Review of an antibody Fv designed against a Bacillaceae flavodoxin domain-containing protein

Target sequence: MSCLVILQSNTGNTRTFLEFLSKNSEQDLHVCEDFNCPPLSSFESIAFGTYTWGNGKIPSEIKQFVIDHHKELKDKKVLIFGSGSTIYPRFCGAVDGLLKICSDSKANIIRTVKFEQRFDESERDETDLYYLIDSIKHWSRPSTI

Starting Fv, heavy chain (HC) and light chain (LC): VH: QVQLQQPGTDLVKPGASVKLSCKASGYNIASYPVHWVKQRPGQGLEWIGNILAGLGNINQNEKFKNKATLTVDKSSSTAYMHLSSLTSEDSAVYYCAIENHFLDYWGQGTTLTVSS VL: DIVMTQSQKFMSTSVGDRVSVTCKASQNVENDLAWYQQKPGQSPKALIYSAVIRDSGVPDRFTGSGSGTDFTLTISDVQSEDLTEYFCEQDDSLPFTFGGGTKLEIK

Backbone model:
């Protein structure tokens, strides 16, 4: 069994979270970046990784993928992560946008993760990092235990 | 809860100006675009423009660029649309709306009547 | 400007029926289409965004479909409160533009 990660990363910033996600996941990650992914029905746990346009918009490819597969998201354990910049009015607005679409698609949202440019666990509050790791373990754990 | 409060009616004479207000609560009005929409019977809904005060961005339908001026007062959490040189063609219901990812929160609208 | 056309200004239906409201864009707007409901004397209420995603709290009987230029709002099991007006809107390109509206009436 594995977890599916659907990633749209422009400068590599969003990708920097993958090592941390893999390290703290209870299952292997299948990373899909070309949007020709395995059937979502084969996975209980799905993560979306995105970057944010300056106007807070979701990049077009990952947005289209989520819309096209919205019916398959029902009851899936979903984690959403993304990079952004605090110089813009809506920090990581693409994460919030995907959160809305996934929630309206009746996904089971486990956690959202926002970070400035590159993910760096050493810059995060220790209590927040503890809960983030716990969320990743819960997200990645098979539901039949 | 996000709420947008607009005055219900305004009656003005041709040639005058009016400043329509849209007060936001439960929400930081400067972080999300505020849109203005005109509705007349027979012409449906027309997009006037939007303002994202946090970035200083204003986009406006070319049709309204010399008619409408959009501003936001961050301290009172109120968006304004100033309409100038009013004619009977400006008689309409004017809505404000907040864009989170589409126009998901609408004010109740102000009915503007321009009449002699 | 992108012209949004709702070819049927009025449509007759009955409670319990299935009805489809159409909307056509003059050029490709991808999935950047929303549907709004408007009751007399009220502001528009959001129903569907991104052509196919039902907004939170909208009943399951409302379904959006289509992409590109041809879009449909389908109401299954029509209720009496659904007999009102529906607008499409594109938000792909400035200026944003609305369809002319379709009023559902009792047959």
């Amino acid at each position: 069994m594995s977890c599916l990660v659907i990633l749209q990363s422009n400068t590599g910033n969003t990708r920097t979270f993958l090592e941390f996600l893999s390290k703290n996941s209870e299952q292997d990650l299948h990373v899909c970046e070309d949007f020709n992914c395995p059937p979502l029905s084969s996975f209980e746990s799905i993560a979306f990784g995105t970057y944010t346009w300056g106007n807070g918009k979701i990049p077009s490819e990952i947005k289209q993928f989520v819309i096209d597969h919205h019916k398959e998201l029902k009851d899936k354990k979903v984690l959403i992560f993304g990079s952004g910049s605090t110089i813009y009015p809506r920090f990581c607005g693409a994460v919030d946008g995907l959160l809305k679409i996934c929630s309206d698609s009746k996904a089971n949202i486990i956690r959202t993760v926002k970070f400035e440019q590159r993910f760096d666990e050493s810059e995060r509050d220790e209590t927040d990092l503890y809960y983030l790791i716990d969320s990743i373990k819960h997200w990645s754990r098979p539901s039949t235990i | 809860q996000v709420q947008l409060q607009q005055p219900g009616t305004d009656l003005v004479k041709p040639g005058a100006s009016v400043k329509l207000s849209c007060k936001a609560s439960g929400y930081n009005i400067a972080s999300y675009p505020v849109h203005w929409v005109k509705q007349r019977p027979g012409q449906g809904l027309e997009w006037i423009g939007n303002i994202l005060a946090g970035l200083g961005n204003i986009n406006q339908n070319e049709k309204f660029k010399n008619k409408a001026t959009l501003t936001v007062d961050k301290s009172s959490s109120t968006a304004y649309m100033h309409l100038s040189s009013l004619t009977s063609e400006d008689s309409a219901v004017y809505y404000c709306a907040i864009e989170n990812h589409f126009l998901d929160y609408w004010g109740q609208g102000t009915t503007l009547t321009v009449s002699s | 400007d992108i012209v949004m056309t709702q070819s049927q200004k009025f449509m007759s239906t009955s409670v319990g029926d299935r009805v489809s409201v159409t909307c056509k864009a003059s050029q490709n707007v991808e999935n950047d289409l929303a549907w709004y409901q408007q009751k007399p004397g009220q502001s528009p209420k959001a129903l569907i965004y991104s052509a196919v995603i039902r907004d939170s709290g909208v009943p399951d009987r409302f379904t959006g479909s289509g992409s590109g230029t041809d879009f449909t709002l389908t109401i299954s099991d029509v209720q009496s409160e659904d007999l009102t007006e529906y607008f499409c809107e594109q938000d792909d390109s400035l200026p944003f533009t609305f369809g002319g509206g379709t009023k559902l009436e009792i047959k």

The site on the flavodoxin domain-containing protein had two parts. A helical face, including Lys63, Gln64, Ile67, His70, Gly97, Lys100, Ile101 and Asp104, lay mostly against the LC, while loops bearing Asn55, Lys57, Pro89 and Arg90 faced the HC. Binder residues are always marked HC or LC, and numbering is sequential along each chain. All structures and binding effects described here were computed, not measured. Each candidate was made from the best design up to that point, called the parent.

The first candidate was HC Leu55Ala/LC Ser50Arg. The leucine had rested on target Pro89 and the serine on target Ile67. In this variant, predicted recognition of the target was far poorer than in the parent. No reliable pose emerged. Lost nonpolar contact or crowding by the long arginine could have been responsible, and neither mutation was kept.

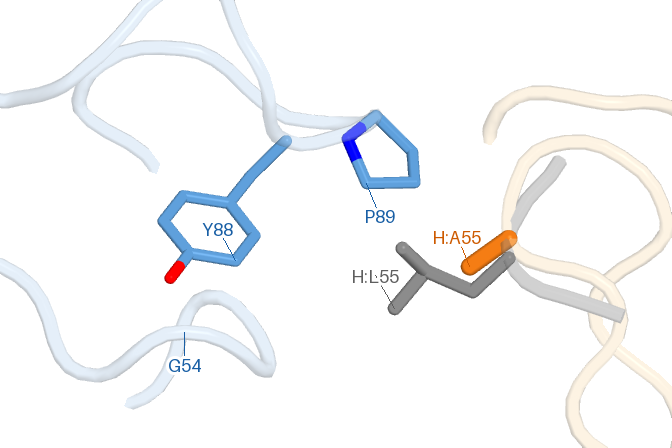
HC Leu55Ala overlaid on the parent's pose near target Gly54, Tyr88 and Pro89, with the old side chain gray, the new one orange and target residues blue. Only one of the repeated predictions is pictured each time, with dashes for its possible hydrogen bonds; the text goes by what most predictions agree on, which may be fewer bonds.

HC Pro33Tyr/LC Asp55Asn changed a proline with no stable target contact and an aspartate that formed a salt bridge with target Lys100 but sat near target Asp104. Compared with the parent, the pair produced tighter predicted binding and was carried forward. LC Asn55 hydrogen-bonded to Lys100, plausibly keeping that partner while removing the repulsion between two acids. HC Tyr33 made no lasting contact, although the HC Ser31 backbone gained a hydrogen bond to target Asn55. The gain could not be assigned to either mutation alone.

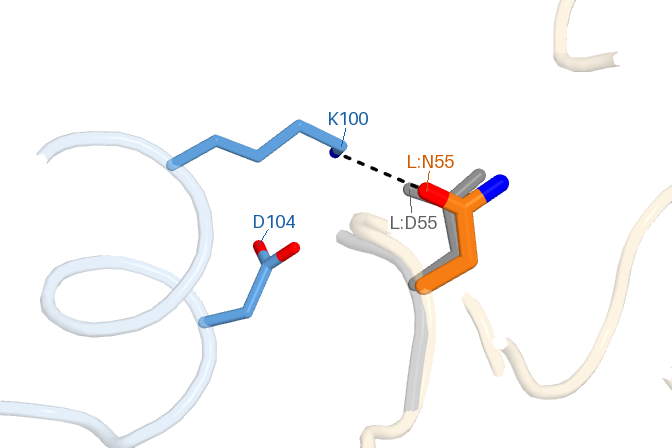
LC Asp55Asn beside target Lys100 and Asp104.

LC Tyr49Gln/Ile53Arg altered two residues on the helical face. The tyrosine had lain against target Lys100, Ile101 and Asp104, hydrogen-bonding to the last, and the isoleucine had touched target His70 and Ile101. The mutations left the Fv a far weaker predicted binder and were dropped. The complex could not be modelled with confidence, perhaps because two flexible polar side chains had replaced the nonpolar cover over Ile101.

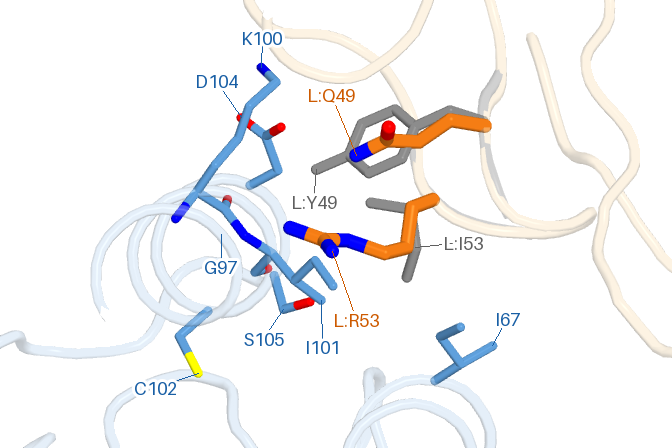
LC Tyr49Gln/Ile53Arg overlaid on the parent's pose, with target residues including Lys100, Ile101 and Asp104.

In LC Val52Trp/Ile53Asn, both original residues had contacted target His70, and the isoleucine also reached Ile101. The pair was flagged for a possible large loss of predicted affinity, and the parent stood. There was no dependable pose to inspect. Tryptophan may have been too bulky beside His70, or asparagine too polar for Ile101.

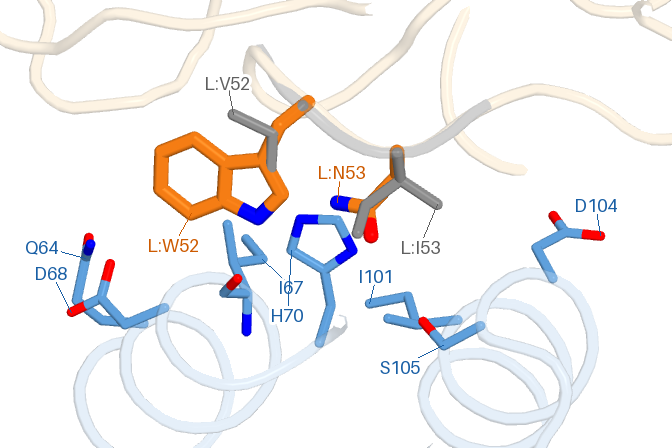
LC Val52Trp/Ile53Asn overlaid on the parent's pose, with target residues including Ile67, His70 and Ile101.

HC Phe102Trp/LC Asn31His replaced a phenylalanine lying against target Lys100 and an asparagine that hydrogen-bonded to target Gln64 and touched Ile67. Modelled recognition in this variant was about equal to the parent's, so it was not adopted. The histidine kept both of the asparagine's contacts, the tryptophan extended to target Ile101 as well as Lys100, and HC His101 gained a hydrogen bond to the target Gly93 backbone. The larger rings apparently fitted, but the added contacts brought no clear benefit.

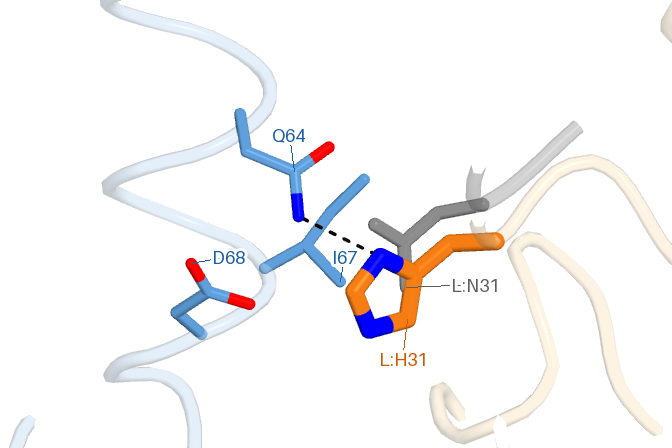
LC Asn31His beside target Gln64, Ile67 and Asp68.

HC Gly54Pro/Phe102Asn changed a glycine that only grazed target Pro89, along with the same phenylalanine on Lys100. Relative to the parent, it produced much looser computed binding and was set aside. No trustworthy pose was found. Asparagine may have lost the packing that either aromatic ring supplied along the lysine, or proline may have strained the second HC loop.

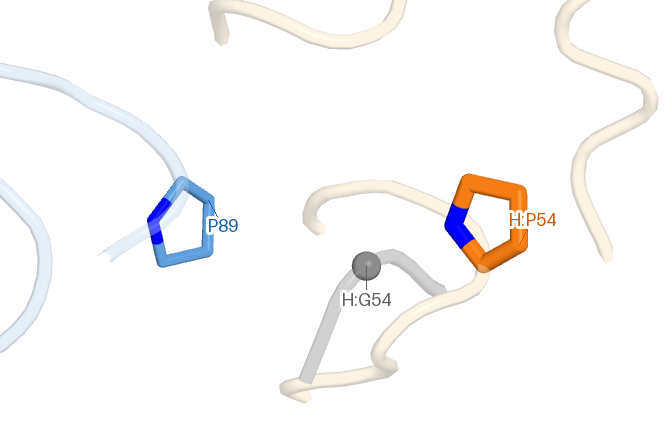
HC Gly54Pro beside target Pro89.

HC Val34Met involved a residue with no consistent target contact. It left the Fv an about equally good predicted binder, and valine was retained. Methionine made no consistent contact either, which probably explained the indifference.

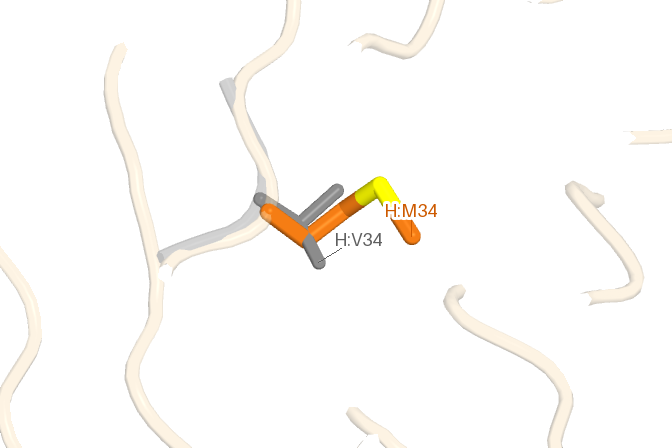
HC Val34Met, with no target residue near enough to be drawn.

HC Asn100Asp changed a residue that hydrogen-bonded to target Arg90 through both backbone and side chain. It was flagged for a possible gain in predicted affinity and became the parent. The backbone bond remained, while the side-chain interaction became a salt bridge. Aspartate has nearly the shape of asparagine, so the benefit likely came from placing a negative charge against the arginine.

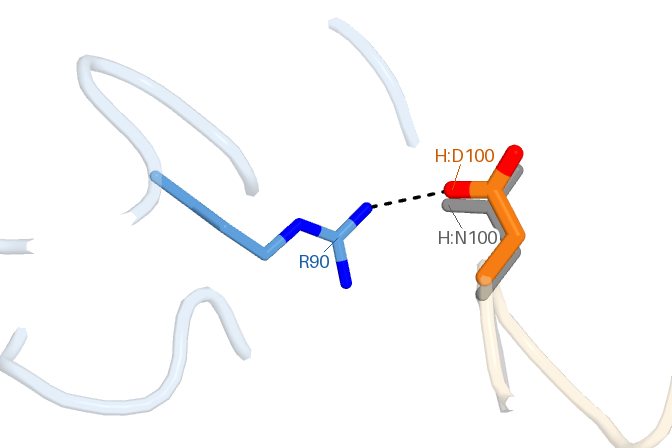
HC Asn100Asp beside target Arg90.

HC Asp100Asn/LC Asn55Asp restored two starting residues, replacing the aspartate paired with target Arg90 and the asparagine bonded to target Lys100. Predicted recognition was poorer than in the parent, which was kept. The Arg90 salt bridge reverted to a hydrogen bond. LC Asp55 regained its bridge to Lys100 along with its proximity to target Asp104, and HC Phe102 lost its contact with Lys100. Although the mutations were not separated here, the result suggested that the worth of a salt bridge depended on the charges around it.

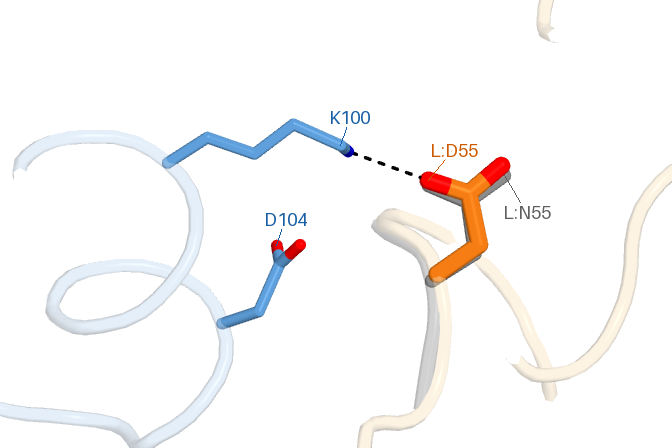
LC Asn55Asp beside target Lys100 and Asp104.

LC Arg54Gln replaced an arginine in marginal contact with target Asp104. Compared with the parent, it produced roughly equivalent modelled binding and was not taken forward. Glutamine was just as peripheral, and elsewhere HC Leu55 picked up a contact with target Gly54. The arginine's charge seemed to contribute little.

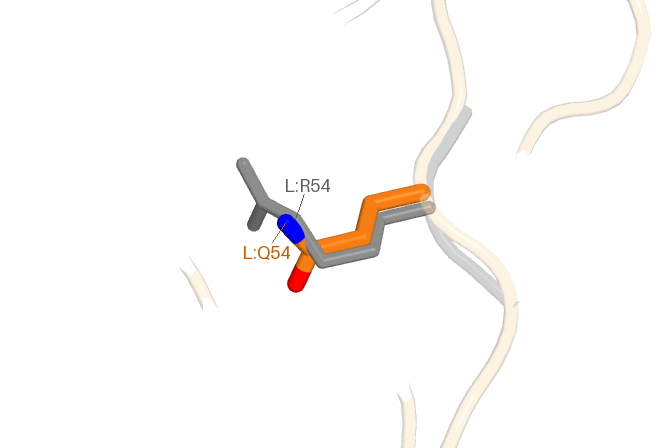
LC Arg54Gln, with no target residue close enough to be shown.

LC Val52Gln changed the valine resting against target His70. It left the Fv a weaker predicted binder, so valine stayed. Glutamine still touched His70, and the contacts alone did not explain the loss. A compact nonpolar side chain may cost less to hold there than a flexible polar one.

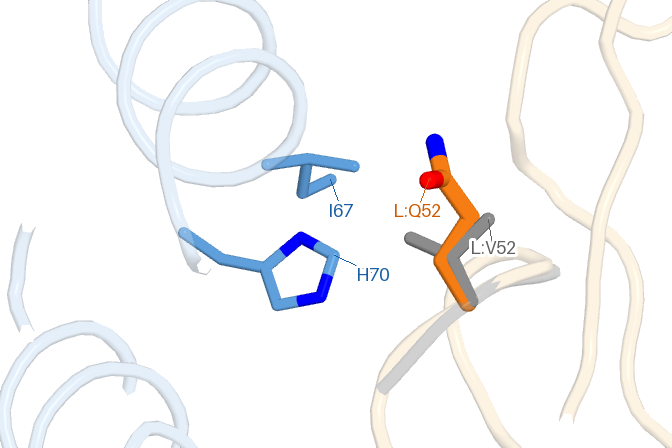
LC Val52Gln beside target Ile67 and His70.

LC Ile53Lys/Arg54Tyr replaced the isoleucine on target His70 and Ile101 and the arginine at the edge of Asp104. The pair drew a flag for a possible large drop in computed affinity and was discarded. The Fv could not be placed reliably. Arginine, asparagine and lysine at LC position 53 had now each accompanied a large loss, suggesting a need for nonpolar packing, though each had come with a second mutation.

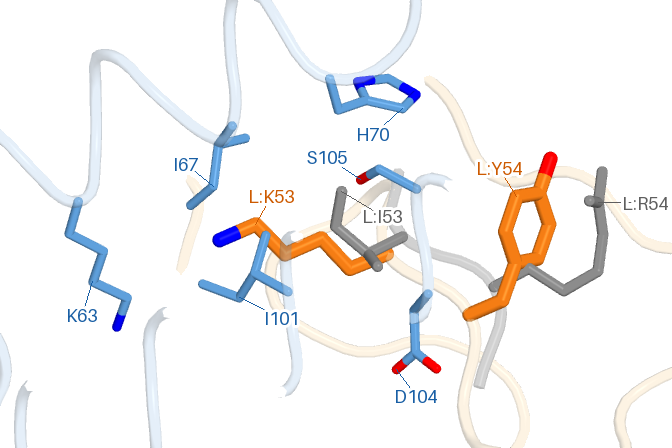
LC Ile53Lys/Arg54Tyr overlaid on the parent's pose, with target residues including His70, Ile101 and Asp104.

LC Tyr49Phe removed only the hydroxyl from the framework tyrosine that covered target Lys100, Ile101 and Asp104 and hydrogen-bonded to Asp104. In this variant, predicted recognition was far poorer than in the parent, and tyrosine was retained. No convincing pose remained. Since phenylalanine preserves the ring, the hydroxyl appeared critical, most likely through its bond to Asp104.

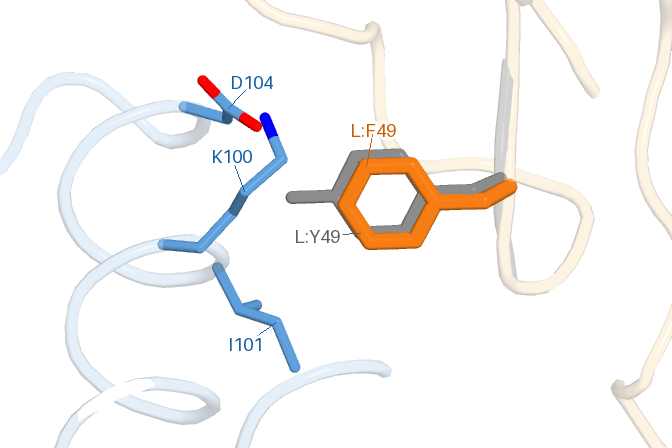
LC Tyr49Phe overlaid on the parent's pose beside target Lys100, Ile101 and Asp104.

HC Ser31Asp/Asn57Glu changed a serine that touched target Pro89 and hydrogen-bonded to its backbone, and an asparagine with no persistent target contact. Against the parent, the pair produced tighter predicted binding and was kept. HC Asp31 stayed on Pro89 without the hydrogen bond, and HC Glu57 made no stable contact. HC Tyr33, however, now lay against target Asn55 and Lys57 and hydrogen-bonded to that asparagine. The added negative charge may have suited loops carrying Lys57 and Arg90, but neither acid formed a salt bridge and neither was tested alone.

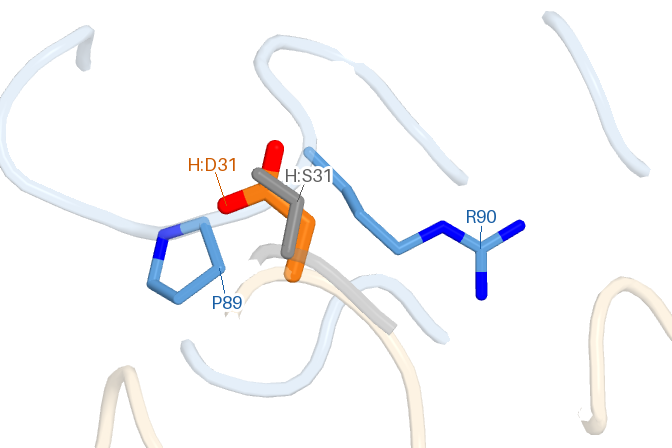
HC Ser31Asp beside target Pro89 and Arg90.

That candidate was the best overall and was predicted to bind far better than the starting Fv. It carried HC Ser31Asp/Pro33Tyr/Asn57Glu/Asn100Asp and LC Asp55Asn.

Final sequence: VH: QVQLQQPGTDLVKPGASVKLSCKASGYNIADYYVHWVKQRPGQGLEWIGNILAGLGEINQNEKFKNKATLTVDKSSSTAYMHLSSLTSEDSAVYYCAIEDHFLDYWGQGTTLTVSS VL: DIVMTQSQKFMSTSVGDRVSVTCKASQNVENDLAWYQQKPGQSPKALIYSAVIRNSGVPDRFTGSGSGTDFTLTISDVQSEDLTEYFCEQDDSLPFTFGGGTKLEIK

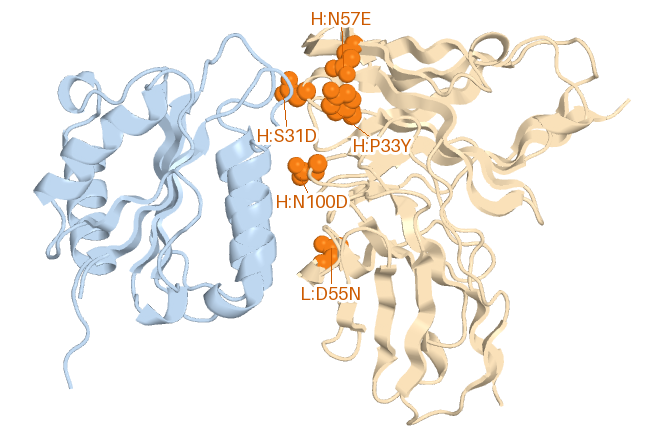
The whole final complex, with the target pale blue, the binder pale orange and side chains that differ from the start as orange spheres.

On the target's helical face, the predictions favored tyrosine at LC 49, with its ring over Lys100 and Ile101 and its hydroxyl available to Asp104. They also favored nonpolar LC Val52 against His70 and, on evidence from paired mutations, LC Ile53 against His70 and Ile101, a neutral hydrogen-bonding residue at LC 55 and an aromatic ring at HC 102. LC Asn31 and LC Ser50 completed this face at Ile67.

On the target's loops, the predictions favored an acidic HC, most clearly aspartate at HC 100 opposite Arg90. HC Asp31 and HC Glu57 helped as a pair, in a design where HC Tyr33 engaged target Asn55 and Lys57. HC Glu99 on Lys57, HC Tyr32 on Arg90 and HC Leu52 on target Asn55 also belonged to the interface but were never varied.

The predictions argued against removing the LC Tyr49 hydroxyl or placing glutamine at LC 52. Less directly, they argued against polar or charged residues at LC 53, an acid at LC 55 beside target Asp104, bulky replacements at LC 50 or LC 52, proline at HC 54, and shrinking HC Leu55 or HC Phe102.